# Shaping a minibinder against a Swt1-like HEPN domain

The surface covered by this binder is a mostly helical patch of a Swt1-like HEPN domain-containing protein from Bacteroidota, where aromatic and aliphatic side chains lie beside serines and asparagines. The 82-residue minibinder faces it with helices 3 and 4.

Target: MMKLKFDDFCKASEIAFQKKKIDAAVLIIWYHQKVSNRNSISINEINNYFKQAHLPEYNKFRLSEHLRLDKRITKGENGNYKLNRAILEVLDQKFNHLFEDETKIQLQISLENTPFLENTDIENAHKMAELYLIIFCFENSARHFILKIFSSNFGEDWWNIIKNTDFKKKVEERMSREQKLKWICQRGTSPLFYLDWSDLLKIIRKYENLFTPFIADLKFIELRFEELERVRNIIAHNGIIPDKNDINRLILYFQDWCKQLKKLSI

Starting binder: SSERLSDEQVDQIAEGFLRMARRADAAGEELTEEEVDARVDEARRRVGKGNAERALAVAAYRAGNRPNFRPFRKALAKLIDS

Here is the predicted structure of the unmutated complex.
């Protein structure tokens, strides 16, 4: 998730125009709680945010006193401060929309004006987008699972330890092509991002005995991957909407995949 | 192909690989690839390729970051490709 930049928050919240310094500090605490892995903030960190906002520093002793006395503020871990739930909810309602751009792509065009398409084509496009969410999650879950098993068996240097295989050759060829085309982005940070659905199935089959200690019925999963290849390709290639039976099968197999692998995720 | 061993039998073979790595760690020694390859080849001959792979996979999971298990990880890759 991309983080909201503090300067952008300062503009949206009008932090420089708050009547009381403690009100600006409350906004800073809220921002910190939303963008950091920690639920609380220190006095020194609050003043670093004041400096970044080009505001006068808060006297440390007055800030400490005001934080202790303000009803919106409670103690966190290690003598740090956080907002109580009531003010968190208020500020969430007021400012959570600022984070929507990190998880959404907003279209500035109307799809209804697409030449040679009818309304039913647009409706189908929305349904296909929902199916793609399932495929995206399913396929990448499989990539991460394979990565976990390979790292467990071969260590972090697993790519160099596995011998010359058709998959290694295929990945290296595809990566080489991308380096020659400066204008395109690389697909990802792992070699497994260069492999498609059928490649992932072939990997699971070749290295089957590495997976069977952790999955009771791996052959069943392999069969389901094989059955889903056609549906996945239709969705990935913008084909016609799969029929109801194929959609139900995809959903069922994804749910079952998630259930069986839940015990292996941390 | 060799008959598929029970999970208990595979666990026993896996513990054999781990004991070898643990003994070397305790002695402050490094296992050579030749020593490990010989041990893995012995297991392959006794129980078959598939069962040896299963045992090495279980052992690899249990070994964690143990340094004397690294030659076994290489041997596993060789075994799969053999």
């Amino acid at each position: 998730m991309m983080k909201l930049k503090f300067d952008d928050f300062c503009k949206a919240s009008e932090i420089a125009f708050q009547k009381k310094k403690i009100d600006a500090a409350v906004l800073i605490i809220w921002y910190h709680q939303k963008v950091s892995n920690r639920n609380s903030i220190s006095i020194n960190e609050i003043n670093n945010y004041f400096k970044q906002a080009h505001l006068p520093e808060y006297n440390k002793f007055r800030l400490s006193e005001h934080l202790r006395l303000d009803k919106r503020i409670t103690k966190g871990e290690n003598g740090n401060y956080k907002l109580n739930r009531a003010i968190l909810e208020v500020l969430d309602q007021k400012f959570n929309h600022l984070f929507e751009d990190e998880t959404k792509i907003q279209l500035q065009i109307s799809l209804e004006n697409t030449p040679f398409l009818e309304n039913t084509d647009i409706e189908n496009a929305h349904k296909m987008a929902e199916l793609y969410l399932i495929i995206f999650c399913f396929e990448n879950s499989a990539r991460h699972f394979i990565l976990k098993i390979f790292s467990s068996n071969f260590g972090e240097d697993w790519w160099n330890i596995i011998k010359n295989t058709d998959f290694k050759k295929k990945v290296e060829e595809r990566m080489s092509r991308e380096q020659k085309l400066k204008w395109i982005c690389q697909r990802g940070t792992s070699p497994l991002f260069y492999l498609d659905w059928s490649d992932l199935l072939k990997i699971i089959r070749k290295y089957e005995n590495l997976f069977t200690p952790f999955i009771a019925d791996l052959k069943f999963i392999e069969l389901r991957f094989e059955e889903l290849e056609r549906v996945r390709n239709i969705i990935a290639h913008n084909g016609i909407i799969p029929d109801k039976n194929d959609i139900n099968r995809l959903i069922l197999y994804f749910q079952d995949w998630c259930k069986q692998l839940k015990k292996l995720s941390i | 192909s060799s008959e598929r061993l029970s999970d208990e039998q595979v666990d026993q073979i896996a513990e054999g690989f781990l004991r070898m790595a643990r003994r070397a760690d305790a002695a402050g020694e490094e296992l050579t690839e030749e020593e490990v390859d010989a041990r893995v080849d012995e297991a392959r001959r006794r129980v078959g390729k598939g069962n040896a792979e299963r045992a090495l996979a279980v052992a690899a999971y249990r070994a964690g970051n143990r340094p004397n298990f690294r030659p076994f990880r290489k041997a596993l890759a060789k075994l799969i490709d053999s």

All structures and binding outcomes here are computed, and none is measured. Each step alters the template, meaning the best design so far. Substitutions are always in the binder.

## Step 1

What does I80K do in helix 4?

Prediction: It is harmful. I80 rests against target Y207 and L210, whereas the lysine variant has no reliable docking. Putting a charge against these nonpolar surfaces is probably costly.

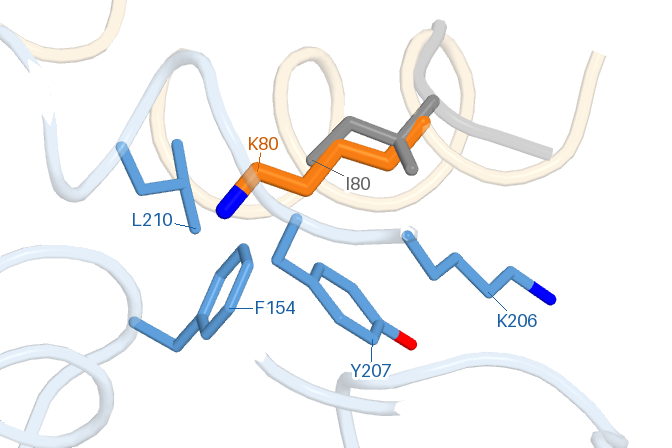
I80K overlaid on the earlier pose near target Y207 and L210, with the old side chain gray, the new one orange and target residues blue. Throughout, dashed lines are the polar contacts of just the one model drawn; only those that persist from model to model count as bonds in the text.

## Step 2

How does A77N/D81N fare in the same helix?

Prediction: Affinity is lower, and placement becomes uncertain. A77 touches target F154 and I161, while D81 hydrogen-bonds to the K163 backbone and pairs with K206. Added polarity at 77 or lost charge at 81 could be responsible.

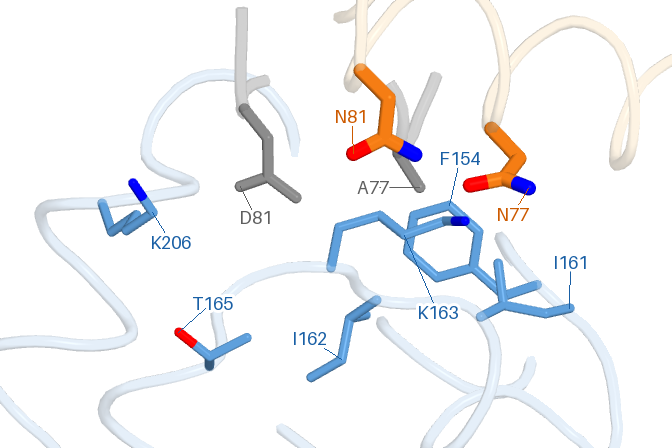
A77N/D81N with target F154, I161, K163 and K206.

## Step 3

What about E53H/R73Y, spanning helices 3 and 4?

Prediction: A large loss, with no dependable pose. E53 hydrogen-bonds to target N209, and R73 to the backbone of S152 and N153. Rings may be unable to reproduce those bonds, but this pair cannot apportion the blame.

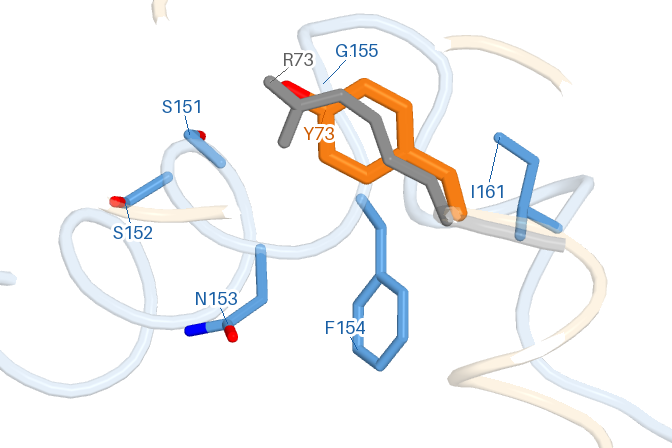
R73Y overlaid on the earlier pose near target S152, N153 and F154.

## Step 4

What follows from R4N, in a loop near the N-terminus?

Prediction: It is harmless, with no gain either. R4 only grazes target N209 and T212, and asparagine makes no lasting contact, suggesting a peripheral position. The starting design remains the template.

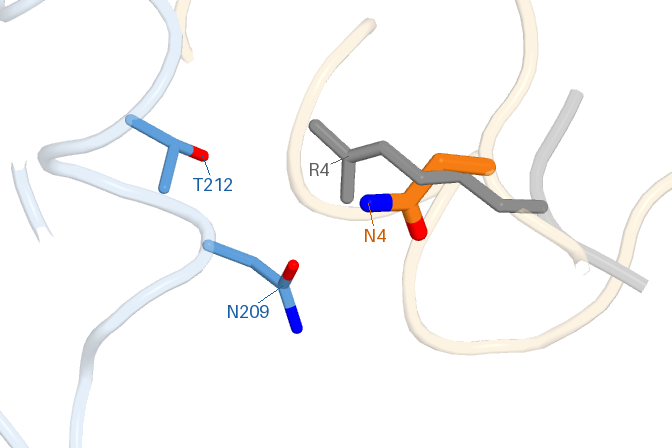
R4N with target N209 and T212.

## Step 5

How does helix 3 respond to A57N?

Prediction: Affinity is much lower. Alanine's methyl group sits against target L210, and the variant finds no convincing pose. A larger, polar amide probably fits badly there.

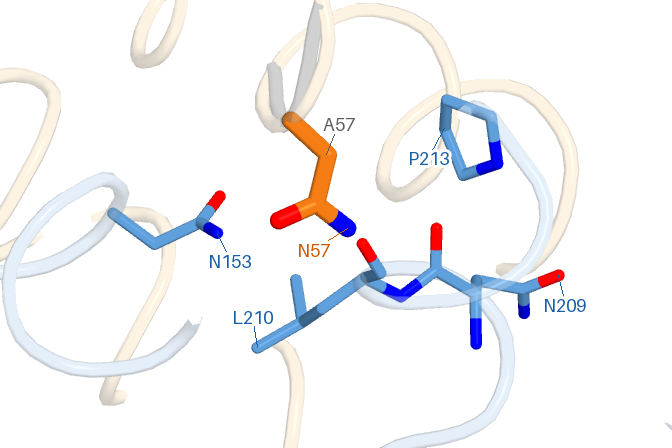
A57N overlaid on the earlier pose near target L210 and P213.

## Step 6

What does R73H do in helix 4?

Prediction: A gain, and R73H enters the template. Histidine keeps arginine's packing on target N153 and F154, but hydrogen-bonds to the G155 backbone instead of S152 and N153. Binder I80 now reaches F154 too. A compact polar ring may let the helix settle more snugly.

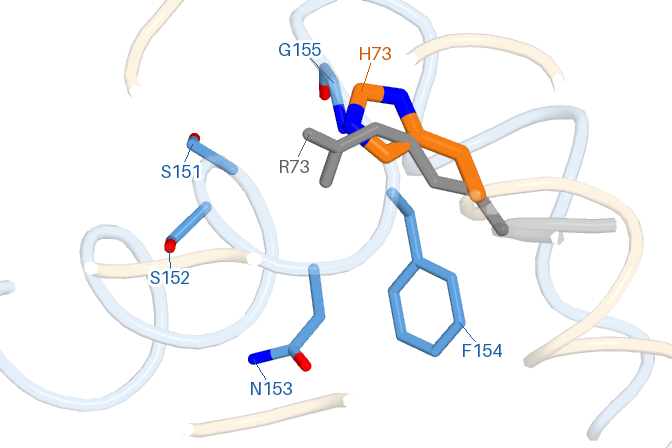
R73H with target N153, F154 and G155.

## Step 7

And L56D, in helix 3?

Prediction: It is very harmful, leaving the docking unresolved. L56 only brushes target N153, so its contacts do not explain this. Aspartate, a poor helix former, may unsettle the binder itself.

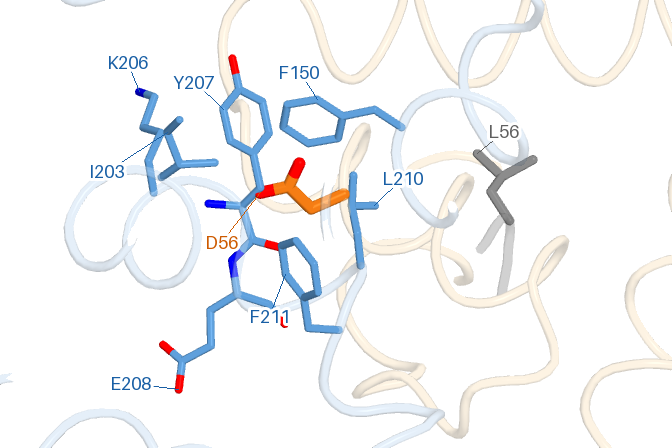
L56D overlaid on the earlier pose, with target Y207 and L210 among the residues drawn.

## Step 8

Next door, what comes of A57F?

Prediction: A large loss, again without a trustworthy pose. Phenylalanine should suit target L210 chemically, yet it fares badly, as asparagine does. Their shared problem is probably size.

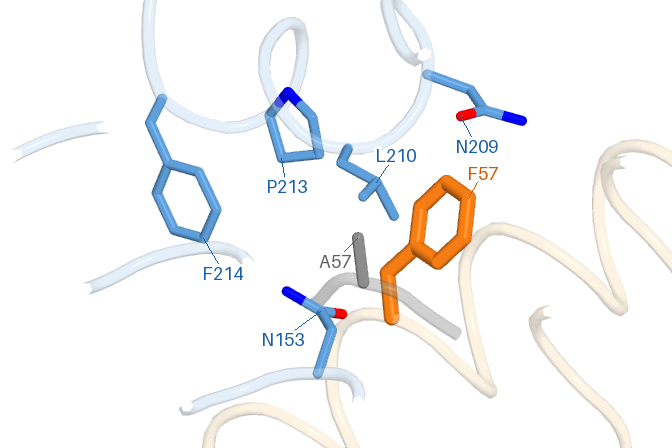
A57F with target L210, P213 and F214.

## Step 9

What does E53H do on its own?

Prediction: Affinity falls sharply, and no pose is convincing. Histidine may be too short and rigid to replace glutamate's hydrogen bond to target N209. It could therefore account for step 3, leaving R73Y's effect unknown.

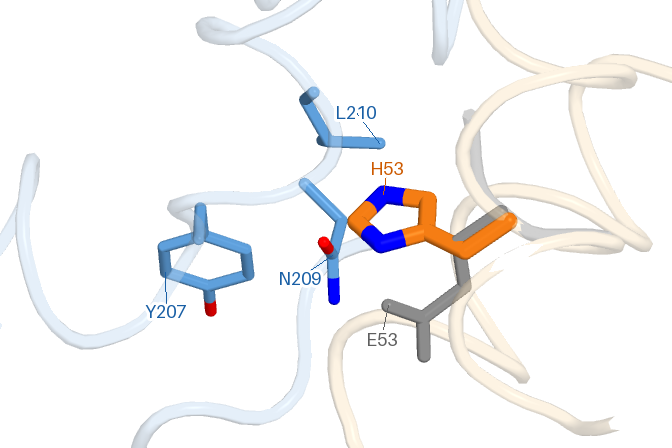
E53H overlaid on the earlier pose near target N209.

## Step 10

Farther along helix 3, how does Y61W fare?

Prediction: It is helpful and is carried forward. Tyrosine packs against target F214. Tryptophan keeps that contact and the backbone hydrogen bond to S152, while also reaching K148, I149 and L264. Its broader ring appears to fill a largely nonpolar patch more completely.

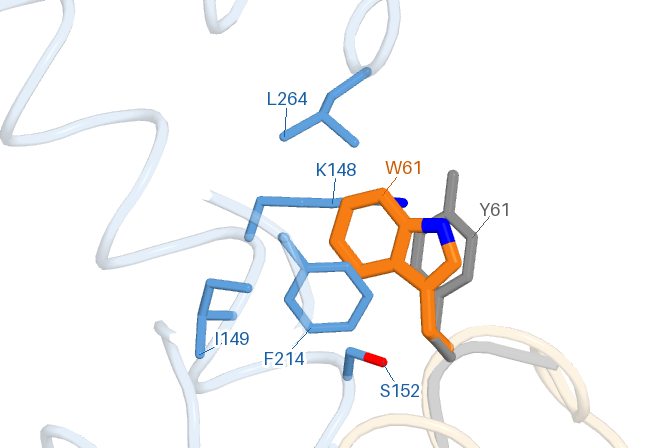
Y61W with target K148, I149, F214 and L264.

## Step 11

What happens with H73M?

Prediction: Affinity is lower. Methionine still lies against target N153 and F154, but the G155 hydrogen bond disappears, as do the backbone bonds from binder A60 and W61 to target S152. Packing alone seems insufficient beside this exposed backbone.

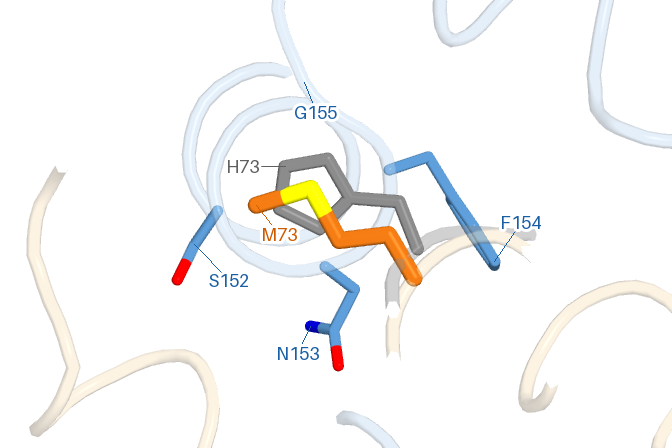
H73M with target N153, F154 and G155.

## Step 12

How about A60Y, in helix 3?

Prediction: It is strongly harmful. Alanine touches target N153 and makes a backbone hydrogen bond to S152. Tyrosine leans on both but loses that bond, and binder H73 switches its bond from target G155 to F154. The ring may wedge the helices apart.

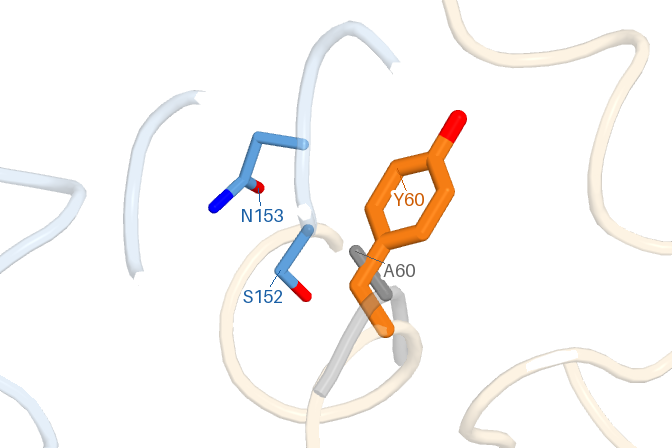
A60Y with target S152 and N153.

## Step 13

What does V58M bring to the same helix?

Prediction: A loss. Valine rests on target P213, whereas methionine holds no consistent contact. Binder R70 gains a salt bridge to target D157, but A60 and W61 lose their bonds to target S152. A short, branched side chain seems to meet the proline better.

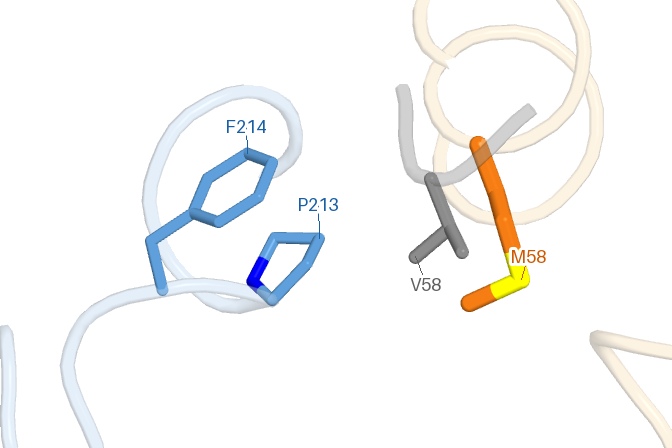
V58M with target P213 and F214.

## Step 14

Where does W61F leave the design?

Prediction: With lower affinity. Phenylalanine retains target F214 but gives up K148, I149, L264 and the backbone bond to S152. Tryptophan beats both smaller aromatics, which points to its reach as the advantage.

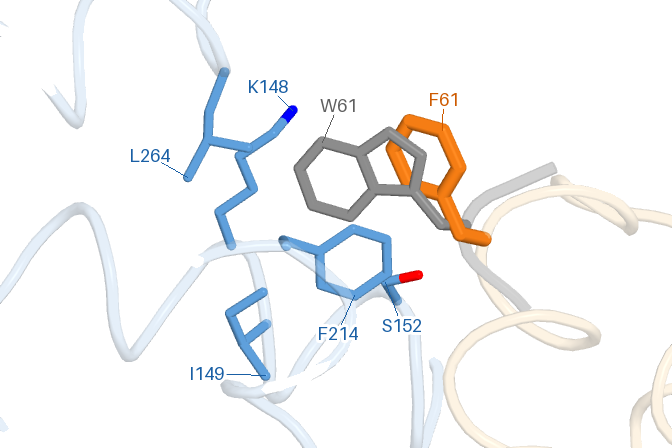
W61F with target K148, I149, F214 and L264.

## Step 15

What results from R4Y/L76I, in the N-terminal loop and helix 4?

Prediction: Affinity is higher, and both substitutions join the template. Y4 only skims target T212, while I76 keeps leucine's contacts with N153 and F154 but releases L210. Elsewhere, binder R54, A60 and W61 gain packing on target P213, S152 and F145 respectively, although the backbone bonds from A60 and W61 to S152 go. The interface may be reseating, but neither substitution can be credited alone.

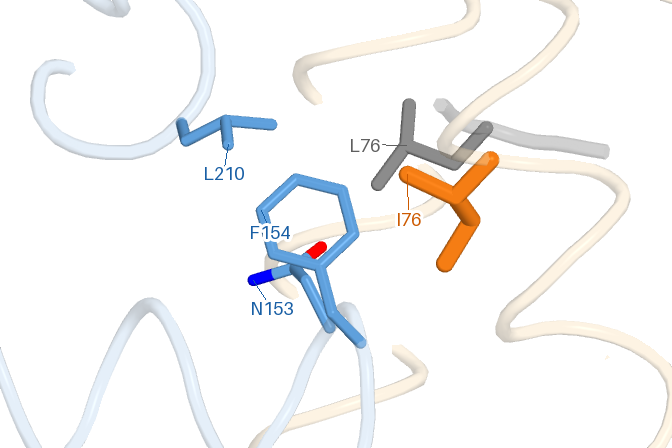
L76I with target N153, F154 and L210.

## Step 16

How does F69L play out in helix 4?

Prediction: It is harmful. F69 has only a glancing contact with target S152, and leucine keeps none. Binder H73 also loses the hydrogen bond it now makes to the S152 backbone, so the phenyl ring may help position it.

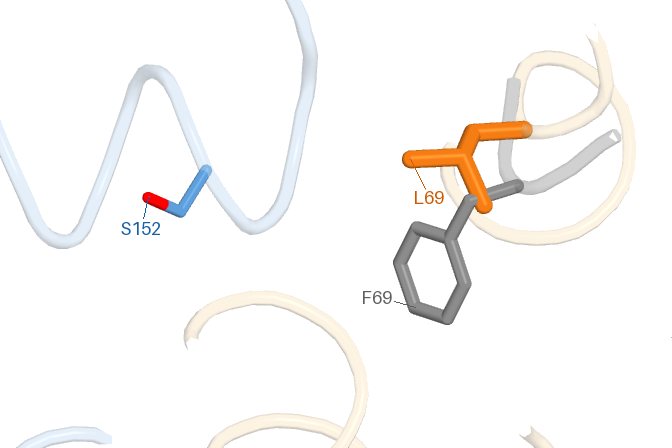
F69L with target S152.

## Step 17

What does E53K do in helix 3?

Prediction: A loss. Lysine still touches target N209 but forms no hydrogen bond. Together with E53H, this suggests that the asparagine prefers an acceptor with glutamate's reach.

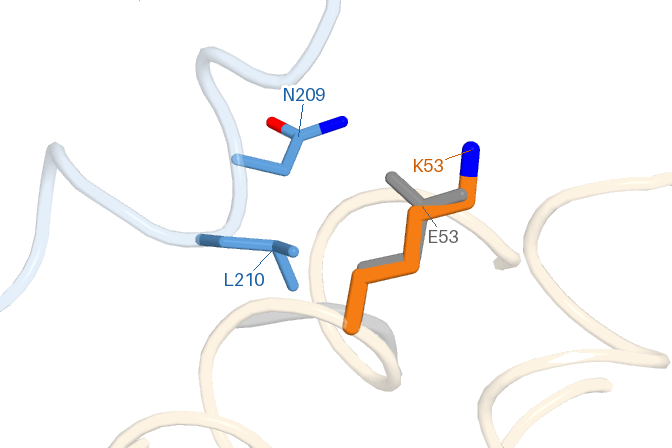
E53K with target N209 and L210.

## What this target wants

The best design is the template from step 15, carrying R4Y/Y61W/R73H/L76I. Its modelled interface is confident, and its predicted binding is far better than the start's.

Final binder: SSEYLSDEQVDQIAEGFLRMARRADAAGEELTEEEVDARVDEARRRVGKGNAERALAVAAWRAGNRPNFRPFHKAIAKLIDS

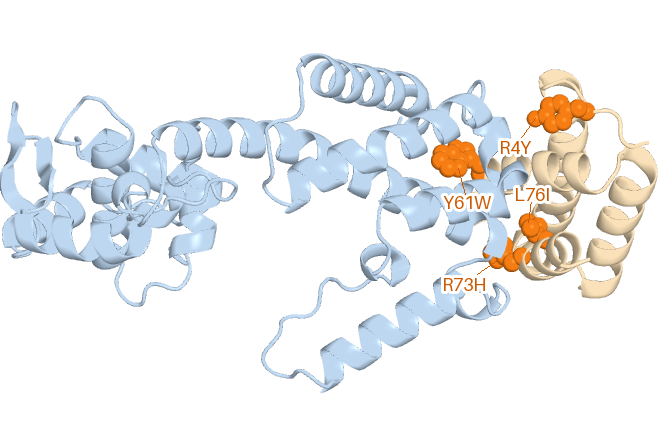
The final complex, with the target pale blue, the binder pale orange and side chains changed from the start as orange spheres.

On helix 3, the predictions favor a broad tryptophan at 61 against target F145, K148, I149, F214 and L264. They favor small alanines at 57 and 60, facing target L210 and S152/N153, a compact valine at 58 on P213, and glutamate at 53 to hydrogen-bond with N209.

On helix 4, they favor histidine at 73, which combines packing with a bond to the target backbone, and a nonpolar residue at 80 against target F154, Y207 and L210. Binder I76, A77 and D81 complete this side, though their individual contributions remain untested. Binder L56 and F69 are worth keeping despite their faint contacts.

The predictions argue against bulk at 57 or 60, charge at 56 or 80, a smaller ring at 61, and side chains that give up the hydrogen bonds at 53 or 73.